Nanobody mutations against a Porphyromonas A/B barrel protein

A histidine projecting from a helix marked the site on this target, a stress-response A/B barrel domain-containing protein from Porphyromonas. The structures and binding outcomes here all came from prediction, with nothing measured.

Target sequence: MALKHYVLFGFQTEISEEKKRGLLKDIQKDFHNLPEQIVELQDLRIEININPNEQYDFILIATVADLSALSIYAKHEAHQILVQKYIKPYCSLRACVDTQE

Starting nanobody, numbered sequentially rather than by an antibody scheme: QVQLVESGGGLVQAGGSLRLSCAASGFTFSSYAMRWYRQAPGKEREWVAAISSTGDTTYYADSVKGRFTISRDNAKNTVYLQMNSLKPEDTAVYYCNVRVRISDTSAVNYWGQGTQVTVSA

Co-folded model of the target and the binder:
């Protein structure tokens, strides 16, 4: 039994396309490492939007055991460092769905 | 080639103990967290326990907390699951798992073939 945490993010409009490409590369690399640092996080994947007509730039897909593990992941220092580095300064759009299999 | 081989399963009476081992090869074992899952007949695979790459952090499903202990020996590339106070509801095939980064942008989950644990009343 697993919980999937899906988060769509969109960058601030004033960020250049070149800067967005660099951020996406760094975000994907750094978030991809979180499961090694956070044992409650079973898997994490970042997928990039390729459709220029859509407003979100990427999706984060995390797998955890339950809502308790999701809370631990969300508050974890390793996760918060990436939020402060990449999300807070550069993202203006966020939508989230949590599902259970 | 990543390989995970579980062993130590068997038949045990309720209240008994078993120690599972998972021998790992084909990746830098000491760099990765390791996890145990189990699957009972007709049910989905469920997470049981996790241990950080160094062994300093562990996490357990509520159903096994206080009864099961995950540990690792990085010199032997082996992760263990000590199962105490076993109950019939612990009956399942037990799998070890590792998520290995294969590039900056992708990871693959590898699974062992599993070891059967059967707990009789």
């Amino acid at each position: 039994m697993a919980l999937k945490h899906y988060v769509l993010f969109g960058f601030q409009t004033e960020i250049s396309e070149e800067k967005k490409r660099g951020l996406l590369k760094d975000i994907q690399k750094d978030f991809h490492n979180l499961p090694e640092q956070i044992v409650e996080l079973q898997d994490l994947r970042i997928e990039i939007n390729i459709n220029p007509n859509e407003q979100y730039d990427f999706i984060l897909i995390a797998t955890v055991a339950d809502l308790s593990a999701l809370s631990i992941y969300a508050k974890h220092e390793a996760h918060q460092i990436l939020v402060q580095k990449y999300i807070k300064p550069y993202c203006s759009l966020r939508a989230c769905v949590d599902t259970q299999e | 080639q990543v390989q995970l081989v579980e062993s130590g399963g068997g038949l045990v009476q309720a209240g008994g103990s078993l120690r599972l081992s998972c021998a790992a090869s084909g990746f830098t074992f000491s760099s990765y967290a390791m996890r145990w899952y189990r699957q009972a007949p007709g049910k989905e695979r469920e997470w049981v326990a996790a241990i950080s790459s160094t062994g300093d952090t562990t996490y357990y499903a509520d159903s096994v907390k206080g009864r099961f202990t995950i540990s690792r020996d990085n010199a032997k590339n082996t992760v263990y699951l000590q199962m105490n106070s076993l109950k019939p509801e612990d009956t399942a095939v037990y799998y070890c798992n590792v998520r290995v980064r294969i590039s900056d942008t992708s990871a693959v989950n590898y699974w062992g073939q599993g070891t059967q644990v059967t707990v009789s009343a």

The binder's CDR3 loop surrounded that histidine, H32, while its CDR1, CDR2 and framework covered the target's stretch from P35 to Q42. Each variant was built on the baseline, the best design up to that point.

Once Y32R and R99S were adopted, the binder was predicted to bind far more loosely. Its Y32 had rested on target E36, while its R99 had hydrogen-bonded to the backbone of target H32 and L44 and formed a salt bridge with D43. Serine lacks that reach and charge, but the variant had no reliable pose, and the two effects could not be separated.

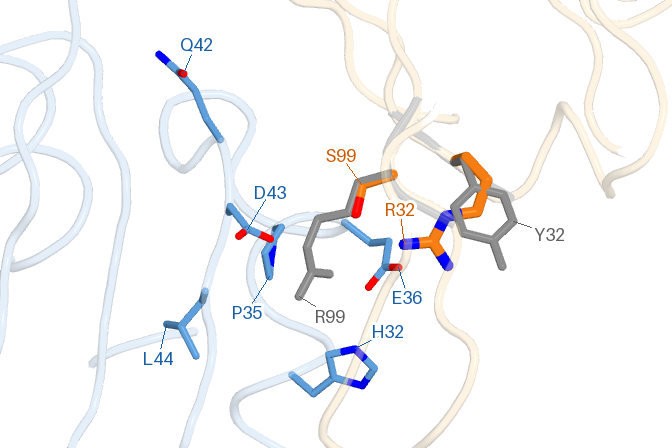
R99S and Y32R laid onto the earlier pose near target H32, E36, D43 and L44, with old side chains gray, new ones orange and target residues blue. Only one of the repeated predictions is pictured each time, with dashes for its possible hydrogen bonds; the text counts only contacts that most of the models share.

All told, the T105E and A107G variant bound far more weakly in the prediction. In CDR3, T105 had lain against target Q28, and A107 had grazed target H32. Added charge or a floppier loop might have been responsible; no dependable pose emerged to show which.

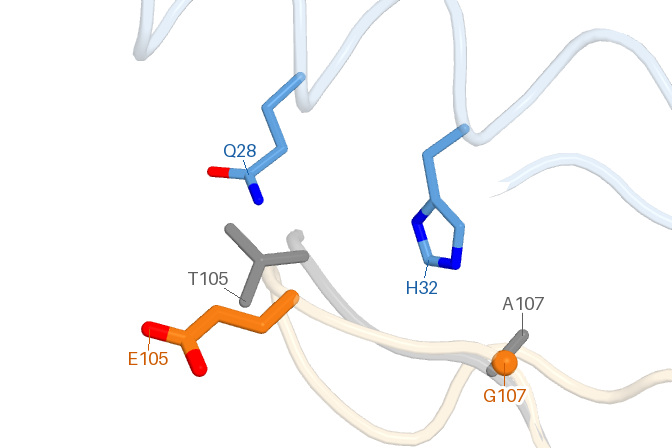
T105E and A107G laid onto the earlier pose beside target Q28 and H32.

As I read it, T105L was a large loss for predicted binding. It left the complex without a settled pose. Since glutamate had also featured in a poor variant, the spot beside target Q28 may have needed threonine's compact shape or its hydroxyl.

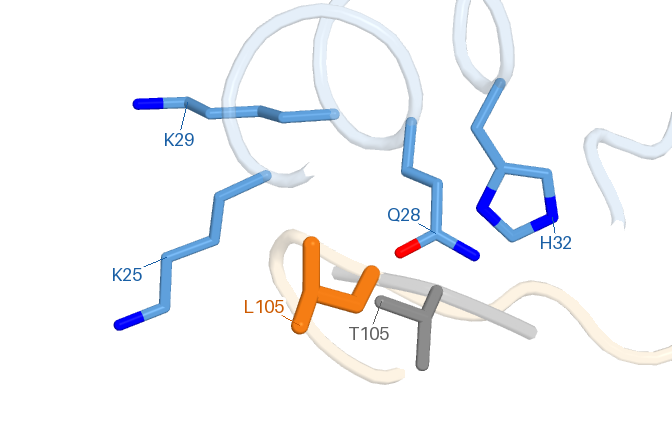
T105L beside target K25, Q28, K29 and H32.

At a glance, I51L with R99L seemed to hurt modelled binding badly. I51 in CDR2 had only brushed target V39, whereas leucine at 99 could supply neither arginine's hydrogen bonds nor its pairing with target D43. That made R99L the likelier cause, although it was not isolated and the pose was uncertain.

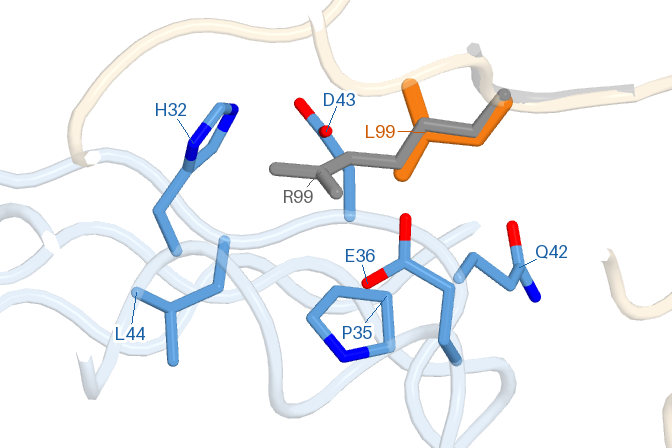
R99L laid onto the earlier pose near target H32, P35, D43 and L44.

Benchmarked against the baseline, the Y59D and S103V variant ranked far lower for predicted binding. The binder's Y59 had covered target E40, A69 and I72, and its S103 backbone had bonded to target H32. Aspartate might have been repelled by E40, or valine might have strained CDR3, but no trustworthy pose was found.

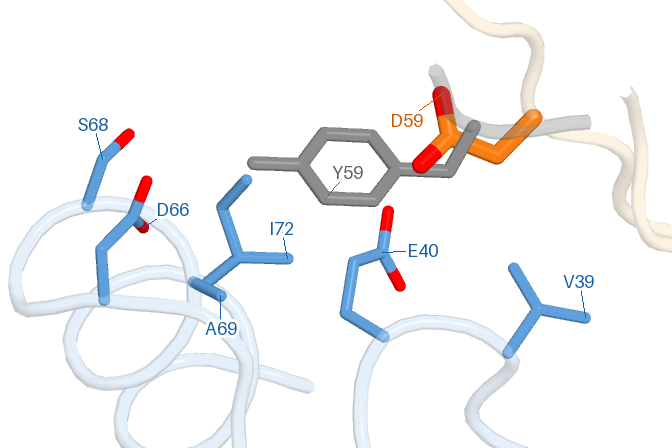
Y59D near target V39, E40, A69 and I72.

Y32F with S103E made computed binding much weaker. Phenylalanine kept the ring that had met target E36 but lacked its hydroxyl, and glutamate put charge into the loop beside target H32. With no convincing pose, the contacts left the drop unexplained.

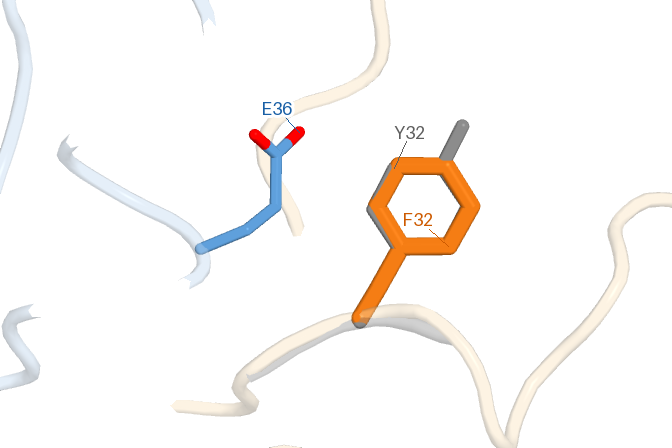
Y32F laid onto the earlier pose beside target E36.

With N109H in place, the binder was predicted to hold the target more tightly. Asparagine at this CDR3 position had hardly reached target D43, whereas histidine packed against it and formed a hydrogen bond. A slightly longer donor evidently suited that carboxylate, and the variant became the baseline.

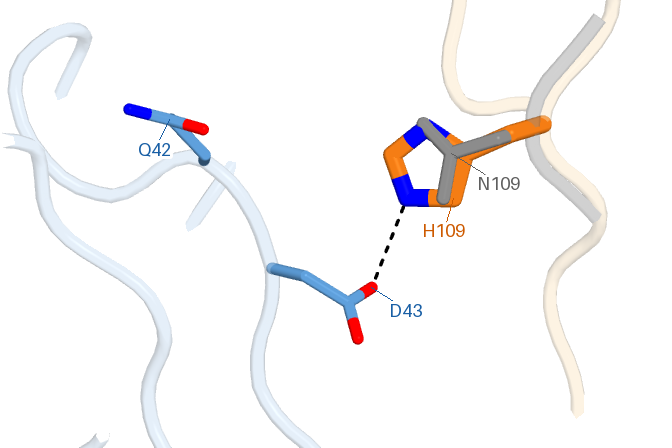
N109H beside target Q42 and D43.

Overall, the D104Y variant was expected to bind more weakly. The binder's D104 had lain against target K29, and tyrosine reached both K29 and K25, but binder R101 lost its packing on target E36. The bulky ring may have displaced the loop, so the mutation was dropped.

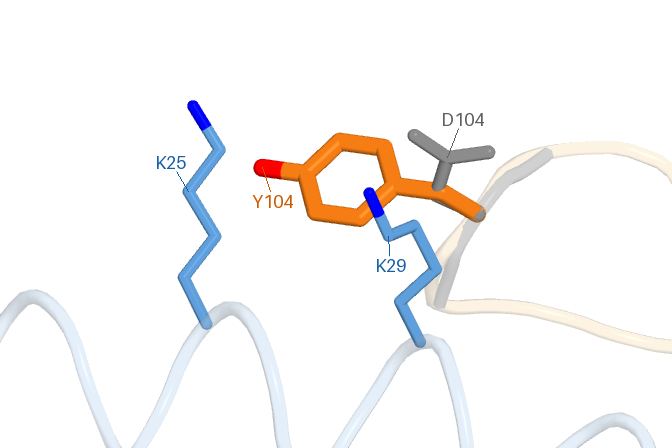
D104Y beside target K25 and K29.

By my reading, A33V with T54K was a gain for predicted binding. Alanine in CDR1 had only skimmed target P35 and V39, while valine packed against E36 and V39, plausibly filling a small gap. Position 54 in CDR2 made no lasting contact before or after. The contacts pointed to valine, without isolating it, and both mutations entered the baseline.

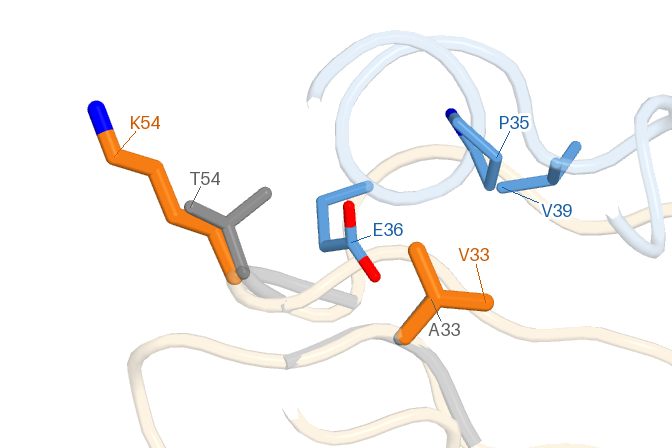
A33V and T54K, with target P35, E36 and V39.

On a quick look, R35A with R101S seemed to hurt computed binding. The binder's R35 had bonded to the backbone of target P35 and L41 and packed on Q42. Alanine made no stable contact, and binder Y37 also lost its packing on Q42. Serine at 101 exchanged arginine's contacts, including a salt bridge to target E36, for a hydrogen bond to target H32, and the binder's V33 backbone gained one to E36. These gains apparently fell short of the losses.

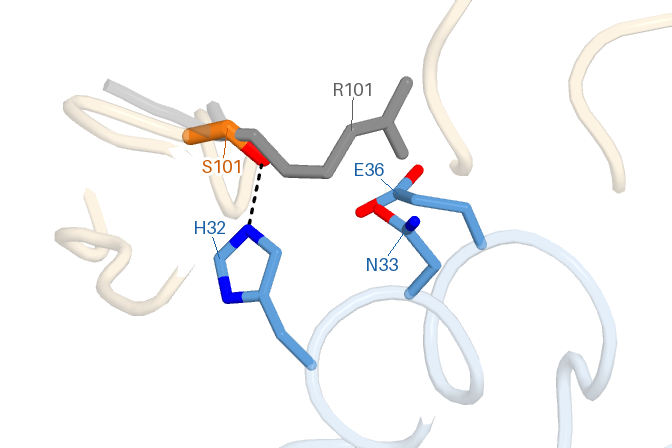
R101S beside target H32, N33 and E36.

Set against the baseline, the Y59I and D104N variant ranked about equally for predicted binding. Isoleucine kept target E40 and gained V39 but gave up A69 and I72, while asparagine only grazed Q28, K29 and H32. Binder R35 lost its bond to target P35, and binder A50 its packing on V39. The contacts did not explain why this cost so little, and the baseline stayed.

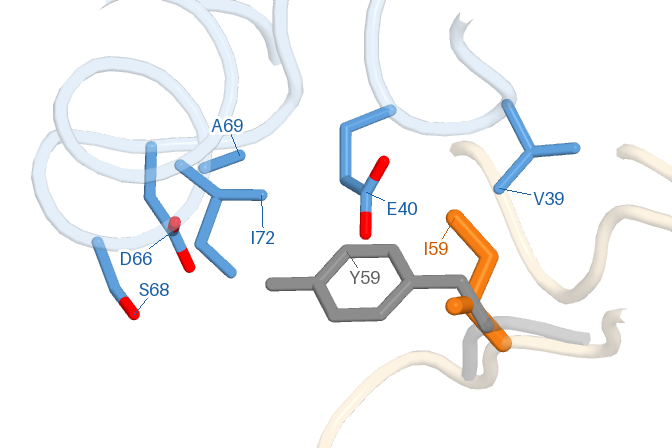
Y59I near target V39, E40, A69 and I72.

R101N made modelled binding stronger. Arginine had spread across target H32, N33 and E36, whereas asparagine packed on H32 and hydrogen-bonded to it. The backbones of binder V33 and T105 also gained bonds, to target E36 and H32 respectively. The shorter side chain probably let both loops settle closer, outweighing the lost salt bridge, and it joined the baseline.

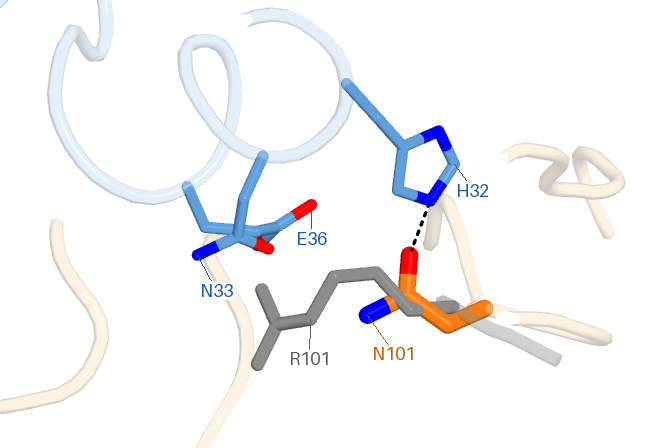
R101N beside target H32, N33 and E36.

Once T57S and N101R were introduced, the binder was expected to bind more loosely. Serine in CDR2 lacked threonine's methyl group and nearly lost touch with target V39. The restored arginine packed on target H32 without asparagine's hydrogen bond, and the binder's V33 backbone let go of target E36. This fitted a preference for asparagine, though T57S may have contributed.

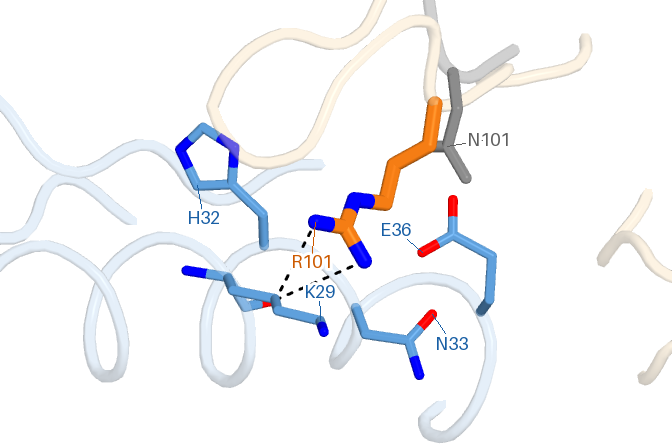
N101R near target K29, H32, N33 and E36.

Taken together, V33D and R99L gave far weaker predicted binding. The binder moved to a different pose, with D33 just reaching target Q84 and L99 lying on target K88. Putting an acid beside target E36 while removing the partner of D43 probably made the original site unfavorable.

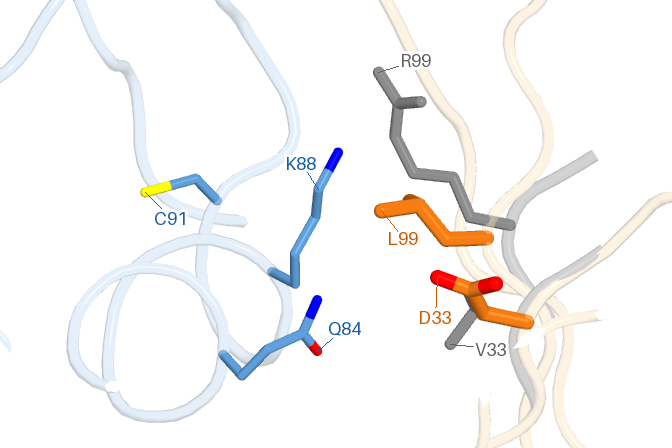
R99L and V33D with the old binder laid onto the new pose, near target Q84, K88 and C91.

To my eye, R99K was a large loss for computed binding. Lysine kept the bond to the target H32 backbone and the packing on P35, but lost D43 and L44. Binder R35, Y37 and R45 also lost contacts with target V39, Q42 and M1, respectively. Positive charge alone was apparently insufficient, since arginine's broad guanidinium group could bridge partners that lysine's amine could not.

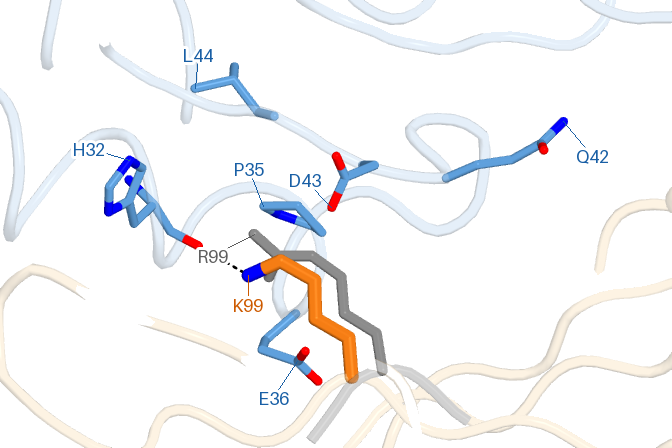
R99K near target H32, P35, D43 and L44.

In brief, R35Y seemed to hurt predicted binding severely. The binder's arginine had bonded to the backbone of target P35, V39 and L41, and tyrosine yielded no credible pose. Like alanine, it presumably could not serve that cluster of carbonyls.

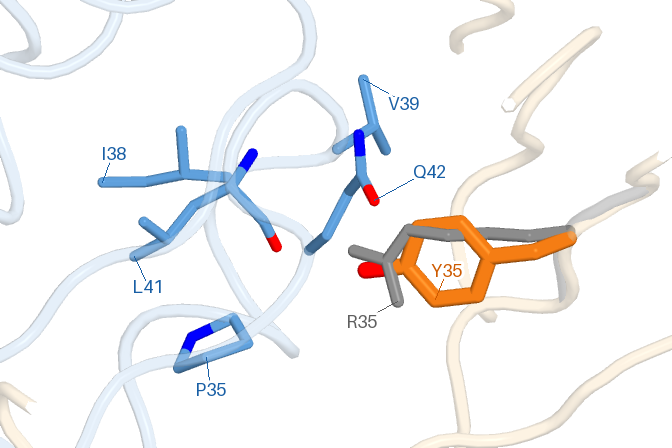
R35Y laid onto the earlier pose near target P35, V39, L41 and Q42.

Compared with the baseline, the V33R variant ranked far lower for modelled binding. Arginine added bonds to the backbone of target P35 and E36 and still packed on V39. However, binder R35 lost its bond to V39, and binder Y37 and A50 lost their packing on Q42 and V39. The long side chain probably pushed its neighbors away.

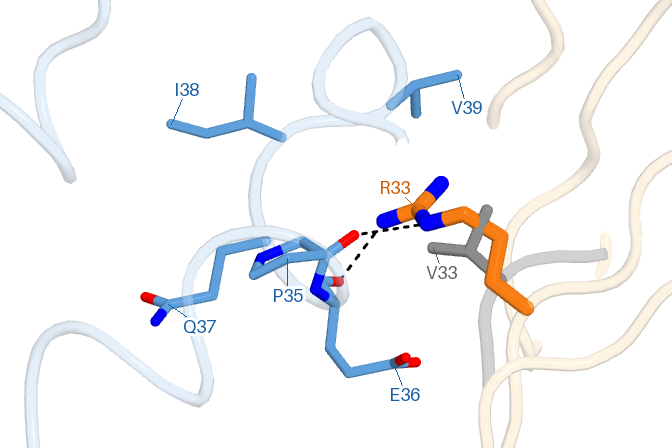
V33R beside target P35, E36 and V39.

D104P made predicted binding essentially no different. The binder's aspartate had formed a salt bridge with target K29 in this baseline, and proline only brushed K29 and H32. As the variant containing D104N had also suggested, the charge seemed dispensable. The baseline was kept.

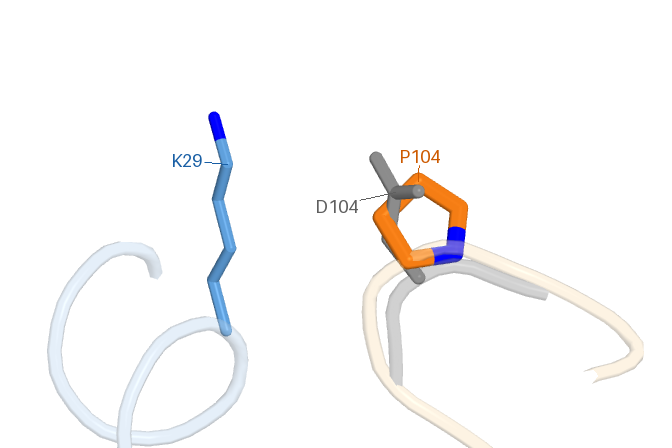
D104P beside target K29.

The best design carried A33V, T54K, R101N and N109H. It had a confidently modelled interface and was predicted to bind far better than the start.

Final sequence: QVQLVESGGGLVQAGGSLRLSCAASGFTFSSYVMRWYRQAPGKEREWVAAISSKGDTTYYADSVKGRFTISRDNAKNTVYLQMNSLKPEDTAVYYCNVRVNISDTSAVHYWGQGTQVTVSA

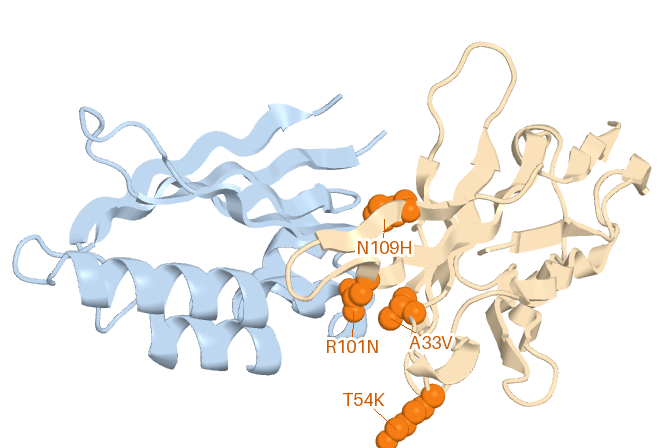
The final complex, with the target pale blue, the binder pale orange and side chains that differ from the start as orange spheres.

For this target, the predictions favored arginine at binder positions 35 and 99, the first serving the target backbone at P35, V39 and L41, the second linking H32, D43 and L44. Around these they favored modest side chains: asparagine at 101 for target H32, histidine at 109 for D43, threonine at 105 for Q28 and, less certainly, valine at 33 against E36 and V39. Position 104 tolerated the loss of its charge, and 59 accepted isoleucine in a paired variant. The changes to avoid were replacing either arginine, even with lysine at 99, and adding bulk at 33, 104 or 105, where any new contacts came with weaker predicted binding.